The target is a phage protein from Lactobacillales.

Target sequence: MDREEFETYLNANSRVVAVFRSQALAYQHSKNRQRAASKRWSETAVASAVDKMVSQFIDNIYDKLKNNVKESKLNPYESWVSFIESNEVVDNLEDTVAEIGFDAY

Starting nanobody, numbered sequentially along its chain: QVQLVETGGGLVQPGGSLRLSCTASGFTFSSSNMHWVRQAPGKGLEWLSGIFSFLSLIFYADSVKGRFTISRDNAKNTLYLQMNSLQPDDTAVYFCAKSSGFGGVSGADYWGQGTQVTVSS

Here is the predicted structure of the unmutated complex.
Amino acid sequence: MDREEFETYLNANSRVVAVFRSQALAYQHSKNRQRAASKRWSETAVASAVDKMVSQFIDNIYDKLKNNVKESKLNPYESWVSFIESNEVVDNLEDTVAEIGFDAY
Amino acid sequence: QVQLVETGGGLVQPGGSLRLSCTASGFTFSSSNMHWVRQAPGKGLEWLSGIFSFLSLIFYADSVKGRFTISRDNAKNTLYLQMNSLQPDDTAVYFCAKSSGFGGVSGADYWGQGTQVTVSS
Repeated sequence: MDREEFETYLNANSRVVAVFRSQALAYQHSKNRQRAASKRWSETAVASAVDKMVSQFIDNIYDKLKNNVKESKLNPYESWVSFIESNEVVDNLEDTVAEIGFDAY
Repeated sequence: QVQLVETGGGLVQPGGSLRLSCTASGFTFSSSNMHWVRQAPGKGLEWLSGIFSFLSLIFYADSVKGRFTISRDNAKNTLYLQMNSLQPDDTAVYFCAKSSGFGGVSGADYWGQGTQVTVSS
């Protein structure tokens, strides 16, 4: 499973990315409200920062999984699916994103 | 009984570096999600970074990304924060925190007493 296949898999099989995006948006809005009025970001700049955070989040998870999956040359995609299922990766990631504390206060 | 003790704070010049330590006891450190938070004078709490037991996932607030590095040593029950390129607005009391459960860093989390970091020329 490559990086793009992994992102597609997460979006099809979980709410992990959607939940993280919501957390990142709340965080970036909170930071923007703390900026002086003359230094505030546009909504376009906030959205771009959120997109970057989401991309980096998926990259971070992908790199960790890539270091742990024993990918078969015959069935590389199925090797990843088997690892994800047997290690409850989706359930653990859903718990992790629920605990991210950007601006939990 | 959960205890968190921060050390390594002090006075540094702008551009300087410090490494904070947080020694933990009274819980299973290796399976816990750990965070660094700071409070600047006259301001509220600001979450800085978290390290999660699942896959050792690490996240940073934008304000410290690229300058601060969180790490843990499970054999020593110790959490670290390496702070580089410190600026005067990094002046704060720095706390380590343990989440008490699922659903984010909400109230009822365990906190240390904090360590003062002062960045001044």

All structures and binding effects described here are predicted by computer, not measured in a laboratory.

Problem: The starting nanobody is our first parent. How does it fare with Phe54Lys in CDR2 and Ser99Gly in CDR3 together?

Solution: The pair brings a large predicted loss. In the parent, binder Phe54 rests against target Val89, Asn92 and Leu93, while binder Ser99 hydrogen-bonds to target Glu99. The variant cannot be placed reliably on the target. A charged lysine probably suits that largely nonpolar patch poorly, but this trial alone cannot separate the edits.

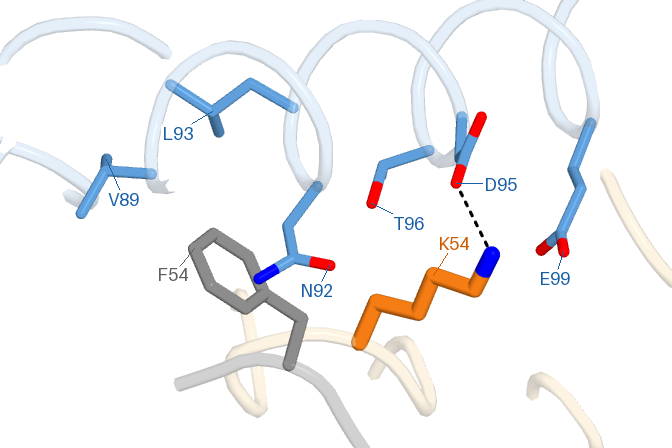
Phe54Lys beside target Val89, Asn92, Leu93 and Thr96, with the old side chain gray, the new one orange and target residues blue. Throughout, dashed lines are the polar contacts of just the one model drawn; a bond that most other predictions lack is treated as absent in the text.

Problem: What happens when Gly103Met adds a long, flexible side chain to the binder's CDR3?

Solution: The variant underperforms the parent in silico. The glycine only grazes target Ala98 and Glu99, and with methionine no dependable binding arrangement emerges. Glycine may be useful here because space is tight, or because the loop needs its backbone freedom.

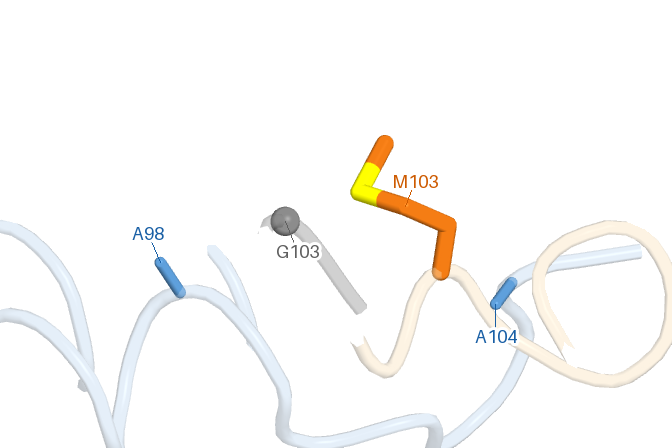
Gly103Met laid onto the parent's pose, near target Ala98 and Ala104.

Problem: Suppose the binder takes Ser99Gly by itself. Which way does the result go?

Solution: This is a predicted gain, and the edit is carried forward. The serine's hydrogen bond to target Glu99 disappears, but the backbone of binder Gly101 now bonds to that glutamate. Removing the side chain may let the loop settle around it. The first trial differs from this variant only by Phe54Lys, so its loss points to the lysine.

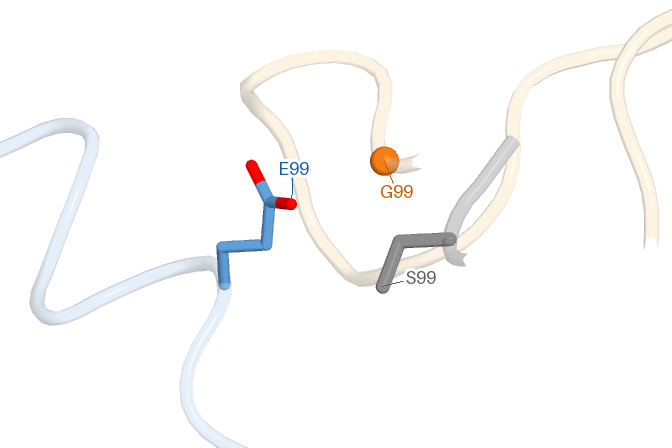
Ser99Gly beside target Glu99.

Problem: With Gly99 in the parent, what does Asn33Ala do in CDR1?

Solution: It is far inferior by the score. Binder Asn33 both lies against target Glu99 and hydrogen-bonds to it, whereas the alanine variant has no trustworthy modelled complex. An amide can donate a hydrogen bond to a carboxylate and a methyl group cannot, which likely accounts for the loss.

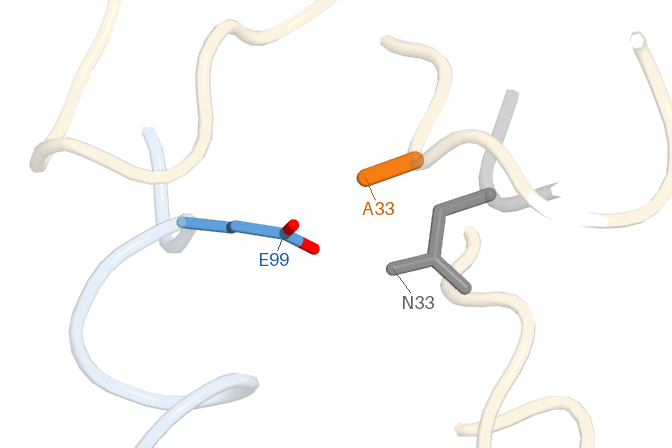
Asn33Ala with target Glu99.

Problem: Nearby in the binder's CDR1, His35Thr exchanges one polar residue for another. What follows?

Solution: A large predicted loss follows. In the parent, His35 also touches target Glu99 and forms a hydrogen bond with it. After the edit, the binder's placement is uncertain. Threonine can donate a hydrogen bond too, but it is probably too short to reach the same partner.

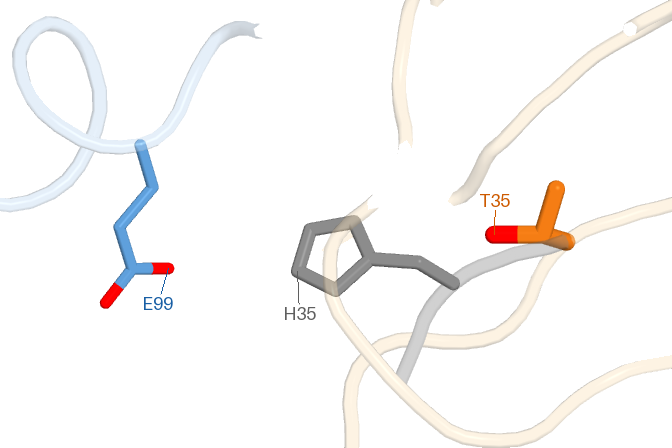
His35Thr with target Glu99.

Problem: Return to binder position 99. How does Gly99Ile compare with the parent?

Solution: It underperforms in silico. Isoleucine makes hardly any contact with target Glu99, just like glycine, but its neighbours are affected. Binder His35 loses both its packing and its hydrogen bond with that glutamate, and the backbone bond from binder Gly101 goes too. The branched side chain seems to disturb this polar network without contributing anything in return.

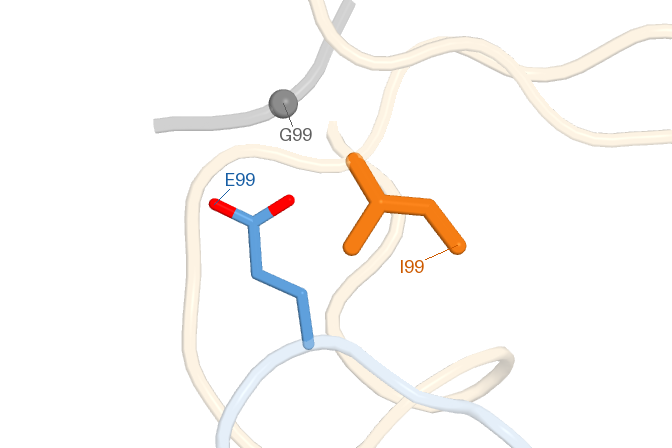
Gly99Ile next to target Glu99.

Problem: Phe54Val puts a different hydrophobic residue in the binder's CDR2. What do you expect?

Solution: The result is far inferior to the parent by the score. The phenylalanine ring spans target Val89, Asn92 and Leu93, and with valine the complex is no longer predicted with confidence. Being nonpolar is apparently insufficient, and this helical surface seems to need the reach and breadth of a ring.

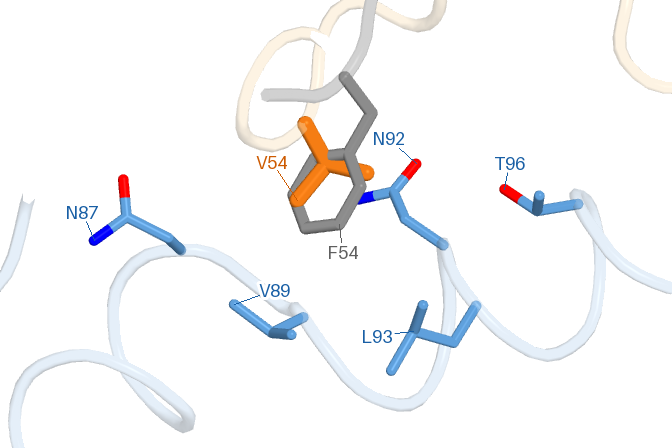
Phe54Val among target Asn87, Val89, Asn92, Leu93 and Thr96.

Problem: What if the binder receives Phe54Tyr, together with Gly104His in CDR3?

Solution: The combination gives a predicted loss. Tyrosine keeps the contacts with target Asn92 and Leu93 but drops Val89. Histidine leans on target Asp103, where glycine only brushed target Glu99. Elsewhere, binder Trp47 loses its packing with target Ile100 and Gly101, as does binder Asp62 with target Tyr27. The new contact seems not to repay these losses, though either edit could be responsible.

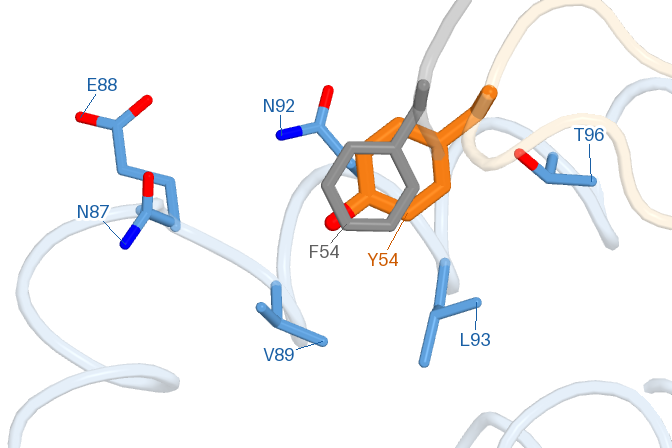
Phe54Tyr with target residues including Val89, Asn92 and Leu93.

Problem: Consider two edits in the binder's CDR2, Phe52Asn and Leu55Ile. How does the pair perform?

Solution: It underperforms in silico by a wide margin. In the parent, Phe52 covers target Thr96, Glu99 and Ile100, and binder Leu55 sits against target Lys64 and Leu65. The variant yields no reliable structure of the complex. Asparagine gives up a broad nonpolar face and isoleucine moves a branch toward the backbone, so either could spoil the fit.

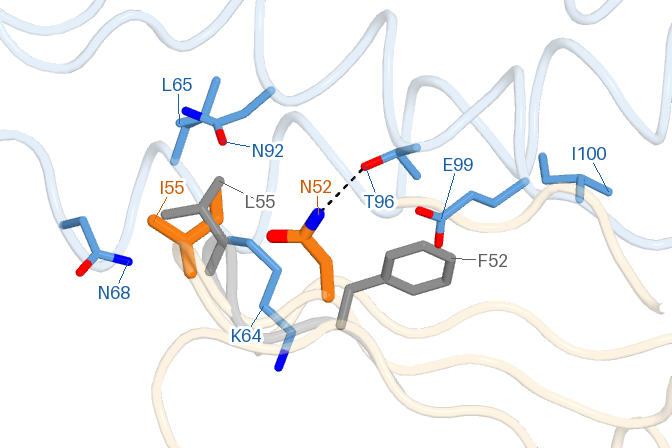
Phe52Asn and Leu55Ile with target residues including Lys64, Leu65, Thr96, Glu99 and Ile100.

Problem: Now change binder position 52 alone. What does Phe52Val give?

Solution: It gives a large predicted loss, and the binding arrangement becomes uncertain. Valine preserves the nonpolar character but probably cannot stretch across target Thr96, Glu99 and Ile100 as the ring does. A need for size would also fit the result with asparagine.

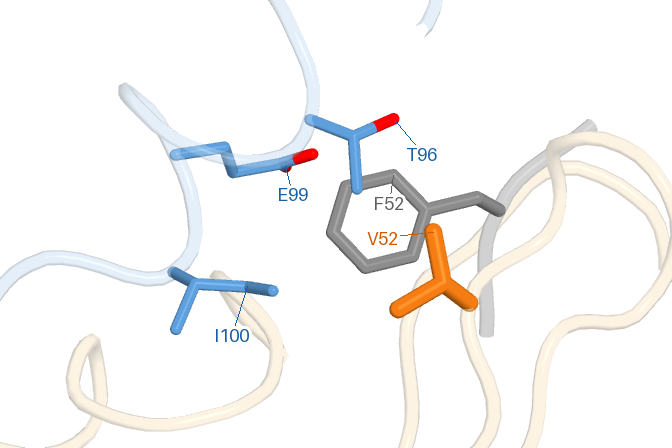
Phe52Val facing target Thr96, Glu99 and Ile100.

Problem: And what about binder position 55 alone, with Leu55Thr?

Solution: By the score, this variant is far inferior. Leucine lies against target Lys64 and Leu65, while the threonine variant finds no convincing position on the target. Lysine has a long hydrocarbon stem beneath its charge, so these two target residues can offer a greasy surface. The shorter, more polar threonine presumably covers it poorly.

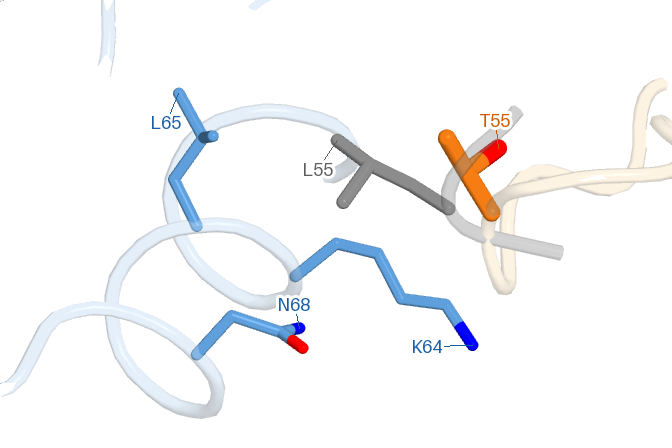
Leu55Thr laid onto the parent's pose, near target Lys64, Leu65 and Asn68.

Problem: Gly104Pro and Val105Pro place consecutive prolines in the binder's CDR3. How does the design respond?

Solution: It far outperforms the parent in silico, and both edits join Gly99 in the new parent. Where glycine only skimmed target Glu99, Pro104 nestles against target Glu99, Gly101 and Ala104. Binder Val105 had no lasting contact, but Pro105 makes a backbone hydrogen bond to target Tyr105. Binder Asp62 and Ser63 also gain backbone hydrogen bonds to target Tyr27. Proline restricts the backbone, so the pair may hold the loop in a complementary shape, although neither edit can be credited alone.

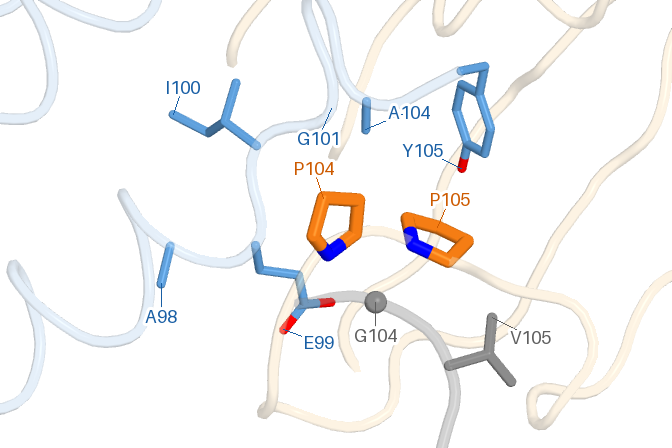
Gly104Pro and Val105Pro with target residues including Glu99, Gly101, Ala104 and Tyr105.

Problem: In this proline-bearing parent, what is the effect of Leu55Ser?

Solution: The effect is a large predicted loss. The parent's leucine still meets target Lys64 and Leu65, and with serine the binder cannot be positioned with any assurance. As with threonine, a small hydroxyl-bearing side chain appears unable to replace the nonpolar packing.

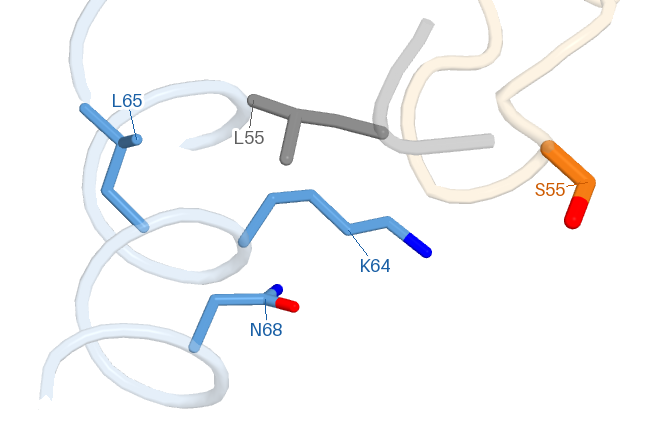
Leu55Ser laid onto the parent's pose, beside target Lys64, Leu65 and Asn68.

Problem: Further along the binder's CDR3, what comes of Gly107Ser?

Solution: The variant is superior by the score and becomes the parent. Neither glycine nor serine keeps up any contact with the target here. Elsewhere, the salt bridge to target Lys31 passes from binder Glu46 to binder Asp62, and binder Ser63 loses its backbone bond to target Tyr27. These contacts do not clearly explain the gain, though an effect on loop shape is possible.

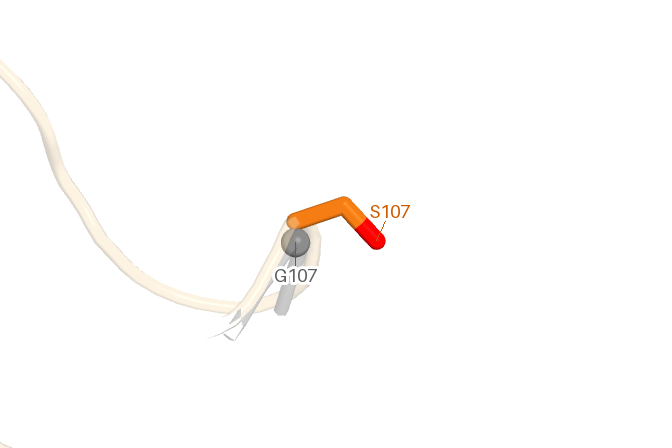
Gly107Ser, with no target residue close enough to be drawn.

Problem: How does the updated parent take an aromatic side chain in CDR3, through Gly103Trp?

Solution: The variant underperforms heavily in silico. Glycine sits at the very edge of contact with target Ala98 and Glu99, and tryptophan leaves the complex without a dependable model. Together with the earlier methionine, this suggests that the position has little tolerance for bulk.

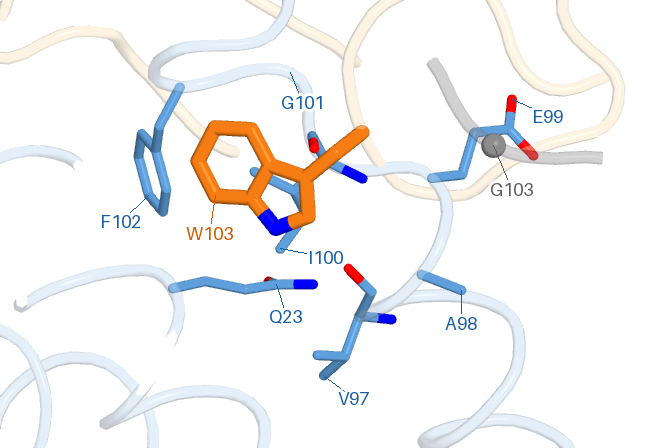
Gly103Trp laid onto the parent's pose, near target Gln23 and Val97 through Phe102.

Problem: Gly99Gln gives the binder's CDR3 an amide side chain. Is that a gain or a loss?

Solution: It is a large predicted loss. Like glycine, glutamine scarcely meets target Glu99. Binder Asn33 and His35 both stop packing against that glutamate, and His35 loses its hydrogen bond, although binder Pro105 gains packing with target Tyr105. Serine, isoleucine and glutamine all trail glycine here, which suggests that leaving room matters more than polarity.

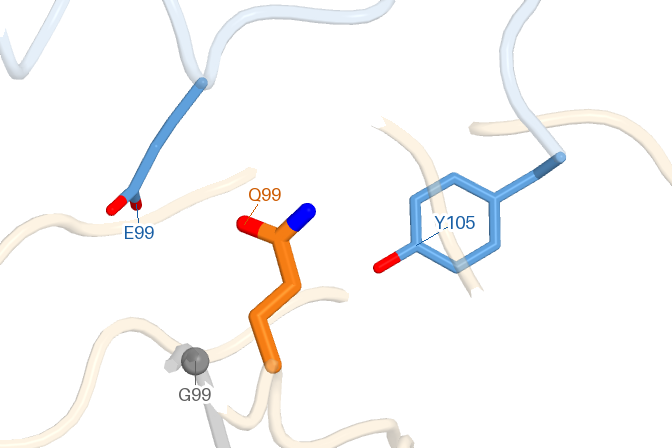
Gly99Gln with target Glu99 and Tyr105.

Problem: What results from combining Ser56Asp in the binder's CDR2 with Pro104Ser in CDR3?

Solution: The pair is far inferior by the score. Position 56 only brushes target Lys64 before and after, so the new charge forms no salt bridge. Ser104 keeps none of the proline's packing with target Glu99, Gly101 and Ala104. Binder Val37 and Trp47 lose contact with target Tyr105, and binder Asp62 loses its hydrogen bond to target Gln28, while binder Leu57 gains packing with target Lys64. Removing the proline is a plausible cause, but the aspartate may contribute.

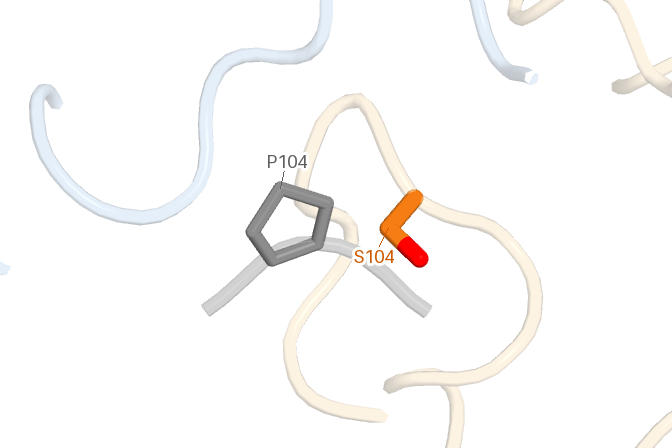
Pro104Ser with the parent laid onto the variant's pose, and no target residue close enough to be drawn.

The best design overall carries Ser99Gly, Gly104Pro, Val105Pro and Gly107Ser. It far outperforms the starting nanobody in silico, and its interface is predicted with confidence.

Final sequence: QVQLVETGGGLVQPGGSLRLSCTASGFTFSSSNMHWVRQAPGKGLEWLSGIFSFLSLIFYADSVKGRFTISRDNAKNTLYLQMNSLQPDDTAVYFCAKGSGFGPPSSADYWGQGTQVTVSS

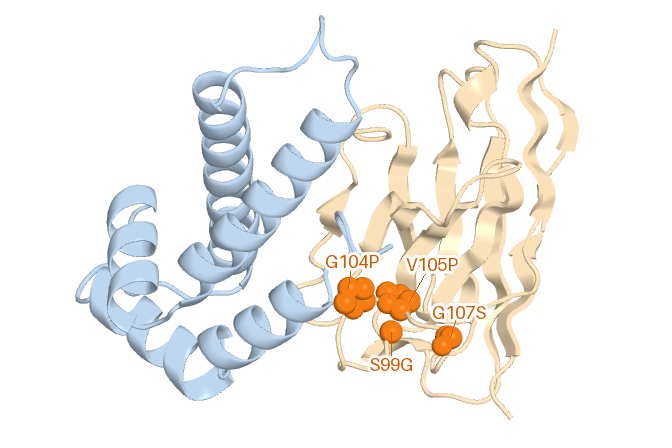
The whole final complex, with the target pale blue, the binder pale orange and the side chains that differ from the start as orange spheres.

What, then, does this target want? The predictions favor hydrogen-bond partners around target Glu99, supplied by binder Asn33, His35 and the Gly101 backbone, with glycine at binder position 99. They favor large nonpolar side chains on the target's helices: binder Phe52 against Thr96, Glu99 and Ile100, binder Phe54 against Val89, Asn92 and Leu93, and binder Leu55 against Lys64 and Leu65. In CDR3, they prefer the Pro104 and Pro105 pair beside the target's terminal loop, along with Gly103 and Ser107.

Other modelled contacts are untested by edits. Binder Val37, Leu45 and Trp47 gather around target Tyr105, binder Leu57 and Phe59 extend the nonpolar packing, and binder Asp62 engages target Tyr27, Gln28 and Lys31.

The changes to avoid, according to the predictions, are shortening the polar side chains at binder positions 33 and 35, putting small or polar residues at 52, 54 or 55, and adding bulk at 99 or 103.